Biochemist: The target is a probable 2-phosphosulfolactate phosphatase from Clostridia, with this sequence: MEIEVFTTLNGIPDETINSKTIIVIDVLRATTTITAALAAGCLEIIPVLTPEEAIEMRERLEDDRVLLGGERNALKIPGFDLGNSPLEYTADVVAGKRLIITTTNGTRAIRRAASGRQVLLGAMINGPAVARVAAAGAADITIICAGTRDRFSLEDFLTAGLLVDELGNQGDFTLRDGARVARDYYRLHREDPEAAMKASYHGQLLAGLGMEDDVEYCAQVDITTIVPVYSSGIIKSPDRGTE

The starting minibinder is: SSLGDTPEEAARLGAEYRRQLMRRLERGADPDVAQKLLEDDKDPKPFFQYLRQVKLETVAEFRRRRAAQ

This is the structural model for those sequences.
């Protein structure tokens, strides 16, 4: 079984997605925020590409337990209930709710992965749990970093490295070159992954807007066992029981 | 329909965005970072072009206040 890492959405061959386990990463902040929301008791999350699509979807659902979340330019979309800070997605706000979310890069990456055999969302906070679920799938693994507007994102690559390192603890995998370099990059920084994430271009932009607490939260490792699964337009945690 | 479909709704949403950004700038957000995000915003829809203009005006207002101090 092989592990392959793609650093952007550009030029990903369909055969590297079809019939494989896919792990989508947008660690600052989309996949971290989605994981935090499910951990806080959000029932399901619907990723959409535009704010207009989000509003239309809420109207079609005819359900008063639906929240709108998302960002443009890192700030909450005016008129939406929540932004894209994982710190906003507390149990008091999201427990028992459905969430419709739109972000610039994360929702594109999720849609690109939709033909995968199994589509998981990975972050630092759930990395070890995602690695365990992916390894149990007994298929080749493709890790897709969302990037930032088709550019390499160092924080996503760090997260990919954590996942590759943890997968190595779960079984024998052949690492493609990108996976090998990602693992080695993570190992270089594993004693202080927060510092590595803060030094990234995107981490510096968020800190410059006063969102350093988001970067610190996203840099934490293994604080939840929630593994978001995308299937047929909806993200859920398979271990979530009805309450 | 679309965000900001009426002039009144557009004005309300623009005022909310201005308040969010000004609050962050007053709390220490970097006005150069805020302006850089405008370079990355390519949404051609009129409402999002309006929001871009609100951001430019907010950053300019903040810089004028700092210069007066």
């Amino acid at each position: 079984m092989e592990i392959e890492v793609f650093t952007t959405l550009n030029g990903i061959p369909d055969e590297t997605i079809n019939s494989k386990t896919i792990i989508v990463i947008d660690v600052l902040r989309a996949t971290t925020t989605i994981t935090a929301a499910l951990a806080a008791g959000c029932l399901e999350i619907i990723p959409v590409l535009t704010p207009e699509e989000a509003i239309e979807m809420r109207e079609r659902l005819e359900d008063d337990r639906v929240l709108l979340g998302g960002e443009r330019n890192a700030l909450k979309i005016p008129g939406f209930d929540l932004g894209n800070s994982p710190l906003e997605y507390t149990a008091d706000v999201v427990a028992g709710k459905r969430l419709i979310i739109t972000t610039t890069n994360g929702t594109r990456a999720i849609r690109r992965a939709a033909s995968g055999r199994q589509v998981l969302l990975g972050a630092m906070i759930n990395g070890p749990a995602v690695a365990r679920v992916a390894a149990a799938g007994a298929a080749d693994i493709t890790i897709i970093c969302a990037g930032t507007r088709d550019r390499f994102s160092l924080e996503d690559f760090l997260t990919a490295g954590l996942l590759v390192d943890e997968l190595g603890n779960q079984g024998d995998f052949t690492l493609r070159d990108g996976a090998r370099v990602a693992r080695d990059y993570y190992r270089l920084h594993r004693e202080d992954p927060e510092a590595a994430m803060k030094a990234s271009y995107h981490g510096q932009l968020l800190a410059g807007l006063g969102m350093e607490d988001d970067v610190e939260y996203c840099a934490q490792v293994d604080i939840t066992t929630i593994v978001p699964v995308y299937s047929s337009g909806i993200i859920k945690s398979p271990d979530r029981g009805t309450e | 329909s679309s965000l900001g479909d009426t002039p009144e709704e557009a004005a309300r949403l623009g005022a909310e965005y201005r308040r969010q950004l000004m609050r962050r700038l007053e709390r220490g957000a970097d006005p150069d970072v805020a302006q850089k995000l405008l370079e990355d915003d390519k949404d051609p829809k009129p409402f999002f072009q309006y929001l871009r203009q609100v951001k430019l005006e907010t950053v300019a207002e903040f810089r004028r206040r700092r210069a007066a101090q």

Structural biologist: Every structure and outcome here rests on a computer prediction of the interface, not on measurement.

Biochemist: What does D40A/K55A do to the binder?

Structural biologist: Predicted affinity is far lower. Originally, binder Asp40 makes a backbone hydrogen bond to target Arg149, and Lys55, in binder helix 3, hydrogen-bonds to target Asn73. The variant cannot be placed reliably, and neither substitution can be blamed alone.

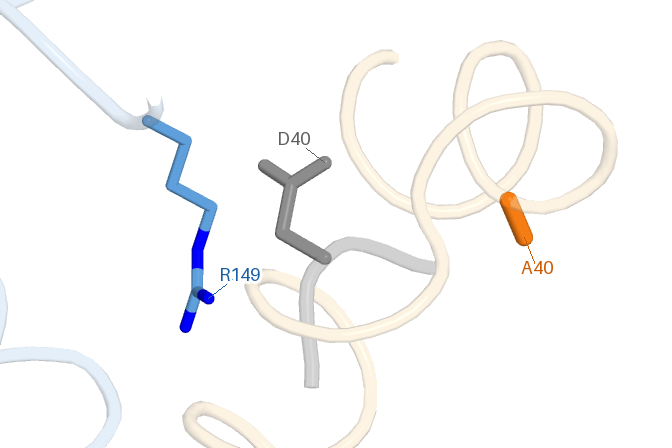
D40A overlaid on the earlier pose near target Arg149, with the old side chain gray, the new one orange and the target blue. Only one of the repeated predictions is pictured each time, with dashes for its possible hydrogen bonds; the description keeps to bonds found in a majority of the models.

Biochemist: And Y17V, in helix 1?

Structural biologist: It underperforms badly in silico. Binder Tyr17 lies against target Leu75 and Pro78. The variant has no dependable pose, but valine is probably too short to cover that nonpolar patch.

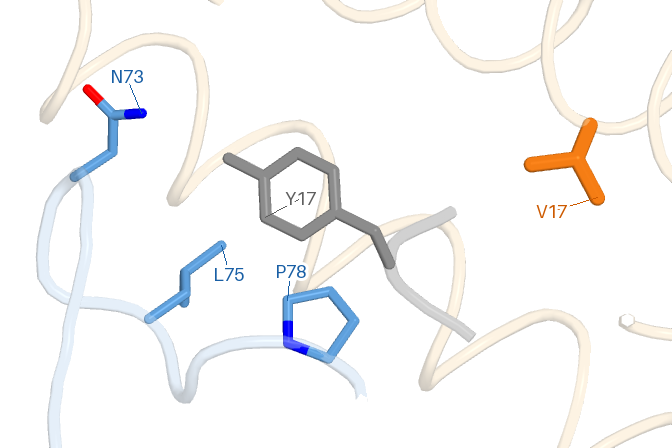
Y17V overlaid on the earlier pose, with target Asn73, Leu75 and Pro78.

Biochemist: What about L13F/L51A?

Structural biologist: Predicted affinity is about the same, so the starting design remains the incumbent. Both binder leucines touch target Pro78. Binder Phe13 keeps that contact and Ala51 loses it, while Lys55 gains contacts with target Arg72 and Leu75. Both positions may be tolerant, or the effects may cancel.

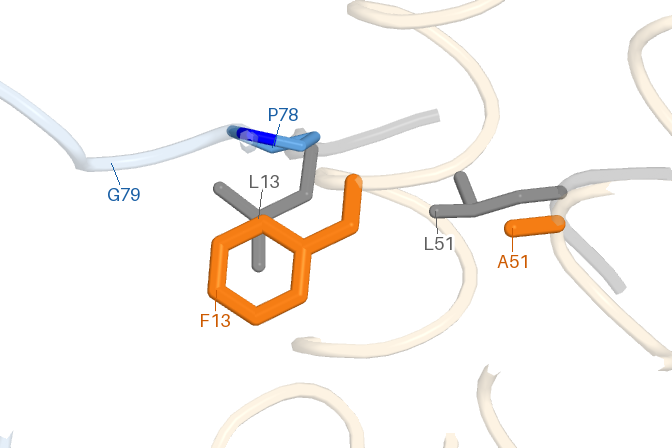
L13F/L51A beside target Pro78 and Gly79.

Biochemist: How does D30N/K55M fare?

Structural biologist: It is predicted to bind much more tightly and becomes the incumbent. In a binder loop, Asn30 keeps the backbone hydrogen bond that aspartate makes with target Gly208. Binder Met55 trades lysine's bond to target Asn73 for packing against target Leu75. Binder Leu37 also gains target Leu205, while binder Leu21 loosens from target Leu75. A nonpolar side chain may suit position 55, or removing the charge at 30 may help; this round cannot separate them.

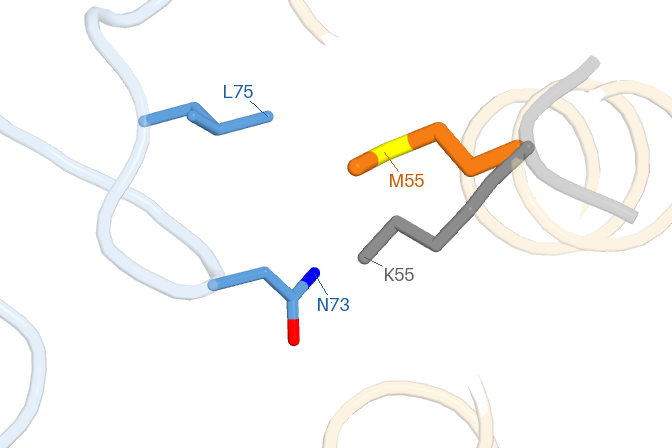
K55M with target Asn73 and Leu75.

Biochemist: Suppose L21F/V33Y is added to that.

Structural biologist: The pair is computed to be strongly unfavorable. Val33, in binder helix 2, nestles against target Leu205, Gly208 and Leu209, whereas tyrosine keeps only the glycine. Binder Phe21 reaches target Leu75 better, but binder Arg24 loses its hydrogen bond to target Leu209. I suspect tyrosine is too bulky, though either substitution could be responsible.

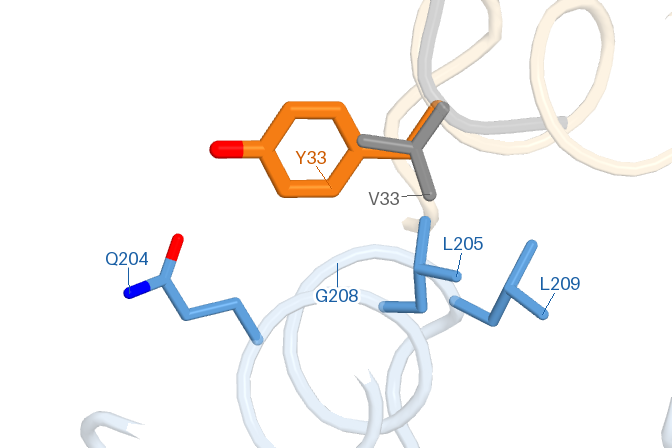
V33Y with target Gln204, Leu205, Gly208 and Leu209.

Biochemist: What happens with K36R, in helix 2?

Structural biologist: It outperforms the incumbent in silico and is carried forward. The incumbent's lysine and the new arginine both only graze target Tyr201, so local contacts don't explain it. The benefit may be indirect: binder Arg24 gains a hydrogen bond to the backbone of target Gly210, and binder Tyr17 and Leu51 settle against target Leu75 and Pro78, respectively.

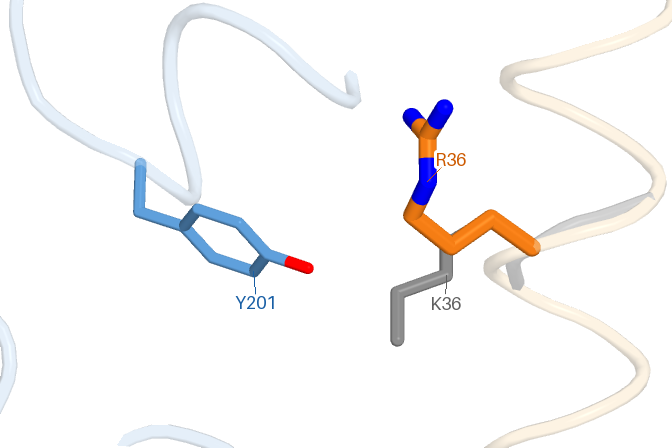
K36R near target Tyr201.

Biochemist: And E16Q?

Structural biologist: That variant is predicted to bind far more weakly. Glu16, in binder helix 1, forms a salt bridge with target Lys76, touches Pro78 and hydrogen-bonds to the Gly79 backbone. With glutamine, no reliable complex emerges. Since glutamine is similar in size but neutral, the negative charge probably matters.

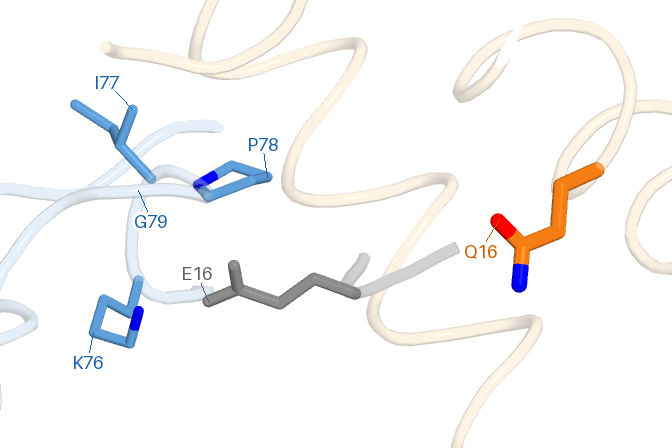
E16Q overlaid on the earlier pose, with target Lys76, Ile77, Pro78 and Gly79.

Biochemist: What does L38A give?

Structural biologist: Much higher predicted affinity, making it the new incumbent. Leu38, in binder helix 2, rests against target Asn73, which alanine scarcely reaches. Elsewhere, binder Leu3, Gln20 and Leu21 gain contacts with target Glu52, Lys76 and Leu75, respectively. Removing greasy bulk beside a polar residue may let the whole binder seat better.

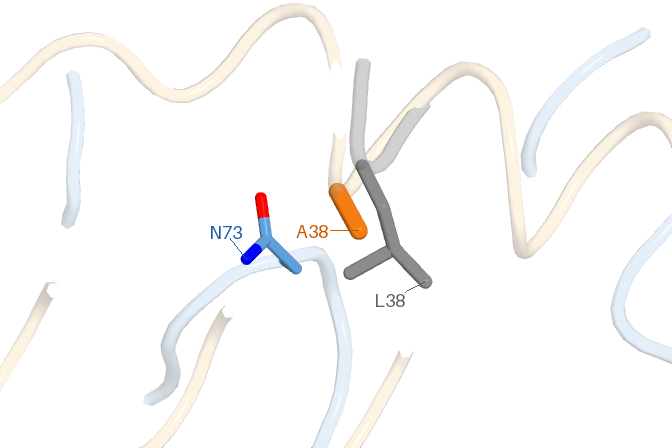
L38A beside target Asn73.

Biochemist: How about L21I/L37E?

Structural biologist: It underperforms in silico. Binder Ile21 still meets target Leu75. In helix 2, binder Glu37 gives up leucine's contact with target Leu209, instead touching target Asn73 and Leu205 and forming a salt bridge with Arg149. Binder Leu3, Gln20 and Phe47 lose contacts. The new salt bridge apparently doesn't repay the lost packing, though the cost can't be assigned to one substitution.

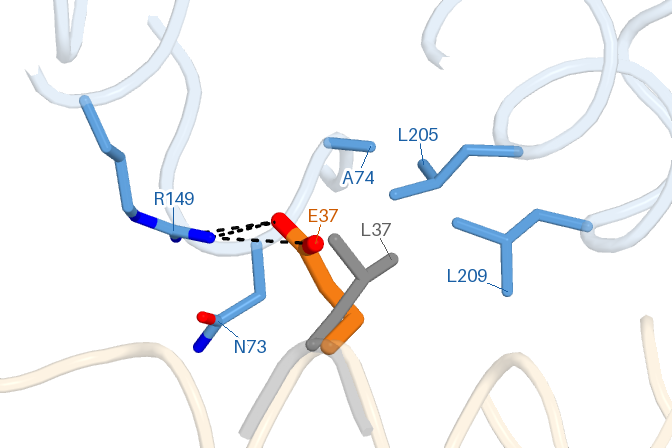
L37E with target Asn73, Ala74, Arg149, Leu205 and Leu209.

Biochemist: And L13V, in helix 1?

Structural biologist: It is computed to be roughly neutral and isn't kept. Valine touches target Pro78, as leucine and phenylalanine do, so this binder position seems to accept nonpolar side chains of various sizes.

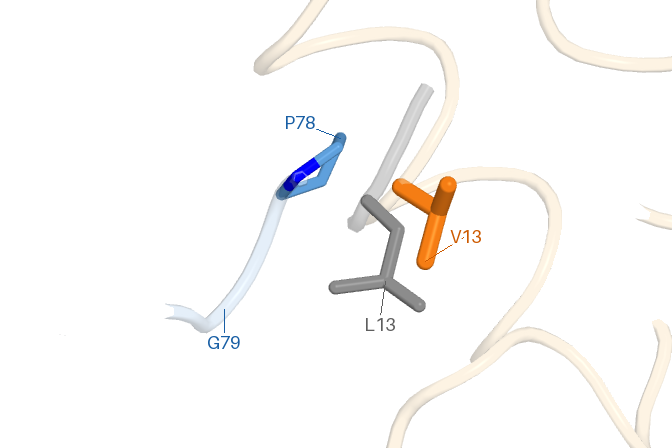
L13V with target Pro78 and Gly79.

Biochemist: What comes of R24K/D40G?

Structural biologist: Predicted affinity is far lower. Arg24, in binder helix 1, hydrogen-bonds to the backbones of target Leu209 and Gly210 and leans on Met211, while binder Asp40 has its backbone bond to target Arg149. The variant's placement is uncertain. Lysine may fail to reproduce arginine's spread of hydrogen bonds, and glycine may loosen helix 2. Both rounds replacing Asp40 fare badly, but neither isolates it.

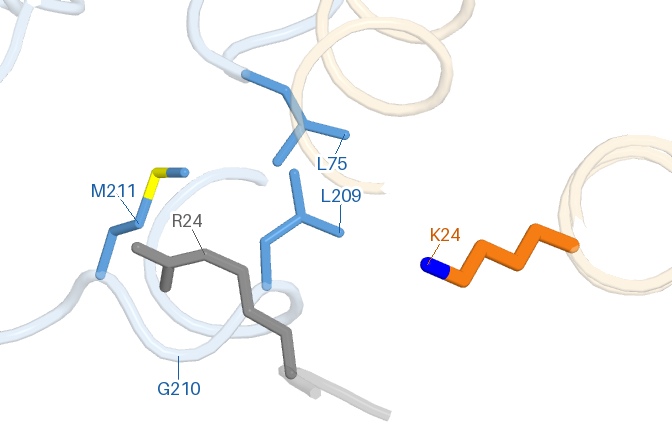
R24K overlaid on the earlier pose, with target Leu75, Leu209, Gly210 and Met211.

Biochemist: What about Y17M?

Structural biologist: It is predicted to bind more weakly. Methionine preserves contact with target Leu75 and Pro78 but lacks the hydrogen bond that binder Tyr17 now makes to the backbone of target Arg72. Some contacts elsewhere also go. Valine's larger penalty, albeit in an earlier design, suggests that reach matters here, with tyrosine's ring or hydroxyl adding something more.

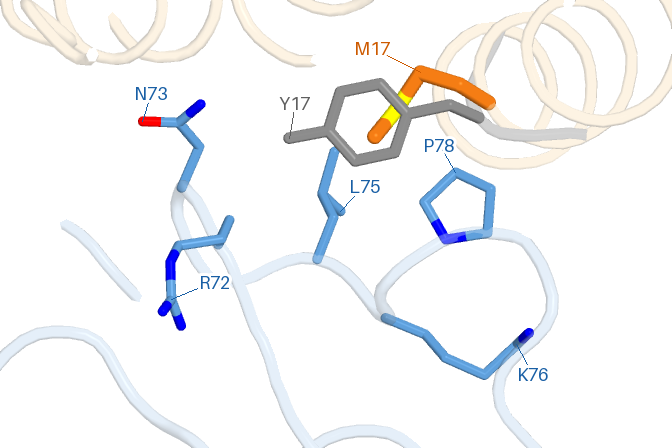
Y17M with target Arg72, Asn73, Leu75, Lys76 and Pro78.

Biochemist: And A29S, in the loop after helix 1?

Structural biologist: The substitution is computed to be unfavorable. Binder Ala29 sits against target Leu209; serine instead makes a backbone hydrogen bond with target Gly208. Despite some new packing elsewhere, binder Arg24 loses its bond to target Leu209, and binder Leu3 loses target Pro51 and Glu52. A polar group beside that target leucine may shift the binder.

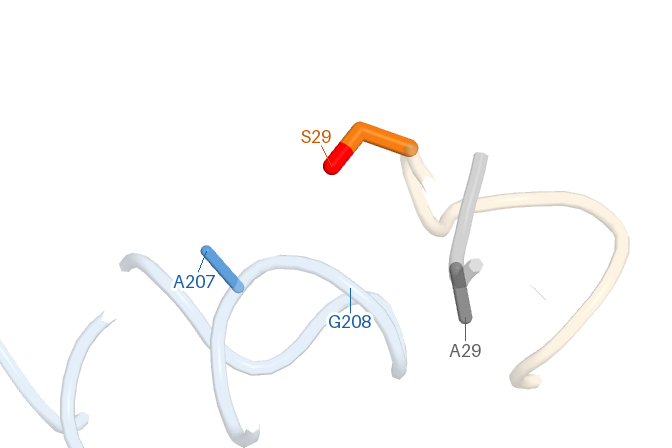
A29S near target Ala207 and Gly208, with the old binder overlaid on the new pose.

Biochemist: How does E16S/K45R compare?

Structural biologist: It underperforms the incumbent in silico. Binder Ser16 loses the salt bridge to target Lys76 and the hydrogen bond to Gly79. In a binder loop, Lys45 touches target Thr50, whereas arginine brings its positive charge near target Arg72, which loses its salt bridge with binder Asp43. Lost attraction and added repulsion could both contribute.

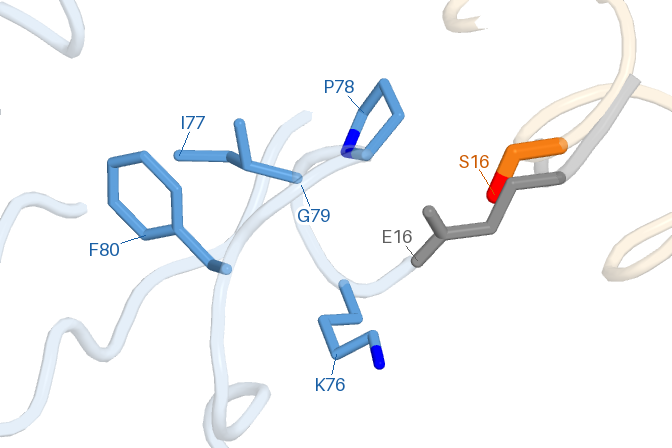
E16S with target Lys76, Ile77, Pro78, Gly79 and Phe80.

Biochemist: What does S2I do, near the amino terminus?

Structural biologist: Predicted affinity is essentially unchanged, and the incumbent stays. Binder Ser2 only brushes target Ile55, while isoleucine lies against both Pro51 and Ile55. Neighboring binder Leu3 loses target Glu52, perhaps offsetting the gain.

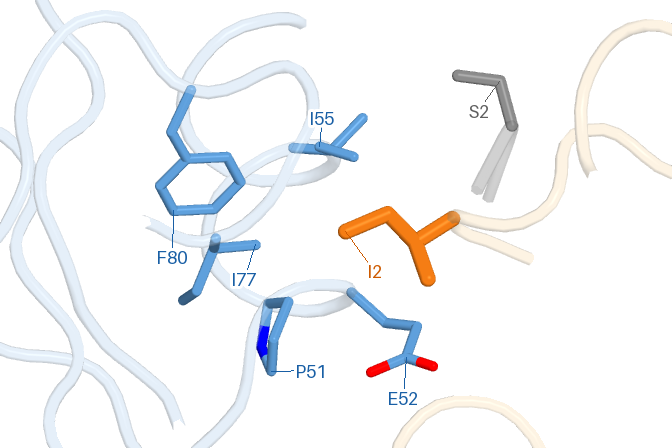
S2I with target Pro51, Glu52, Ile55, Ile77 and Phe80, the old binder overlaid on the new pose.

Biochemist: Which design comes out best overall?

Structural biologist: The one carrying D30N/K36R/L38A/K55M, predicted to bind much more tightly than the start: SSLGDTPEEAARLGAEYRRQLMRRLERGANPDVAQRLAEDDKDPKPFFQYLRQVMLETVAEFRRRRAAQ

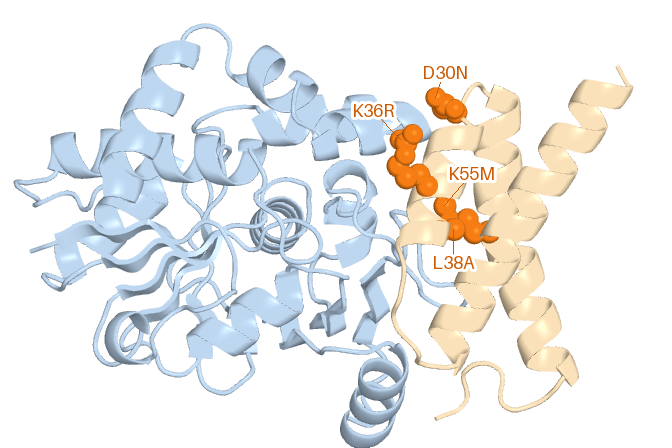
The final complex, with the target pale blue, the binder pale orange and side chains differing from the start as orange spheres.

Biochemist: So what does this target want from a binder?

Structural biologist: The predictions favor a helix 1 that grips the target loop from Arg72 to Gly79. On the binder, that means a negative glutamate at 16 for target Lys76, and a tyrosine at 17 for packing and hydrogen bonding. At the target patch from Leu205 to Met211, they favor a small nonpolar binder Ala29 and, on the less certain evidence of paired substitutions, binder Arg24 for backbone hydrogen bonds, with Val33 and Leu37 for nonpolar packing.

They also favor a binder with little bulk at 38, arginine at 36, the neutral Asn30 and Met55 together, and probably Asp40 retained. Binder positions 2 and 13 look permissive. They argue against neutralizing 16, shortening 17 or making 29 polar and, more tentatively, against a large ring at 33, an acid at 37 or positive charge close to target Arg72.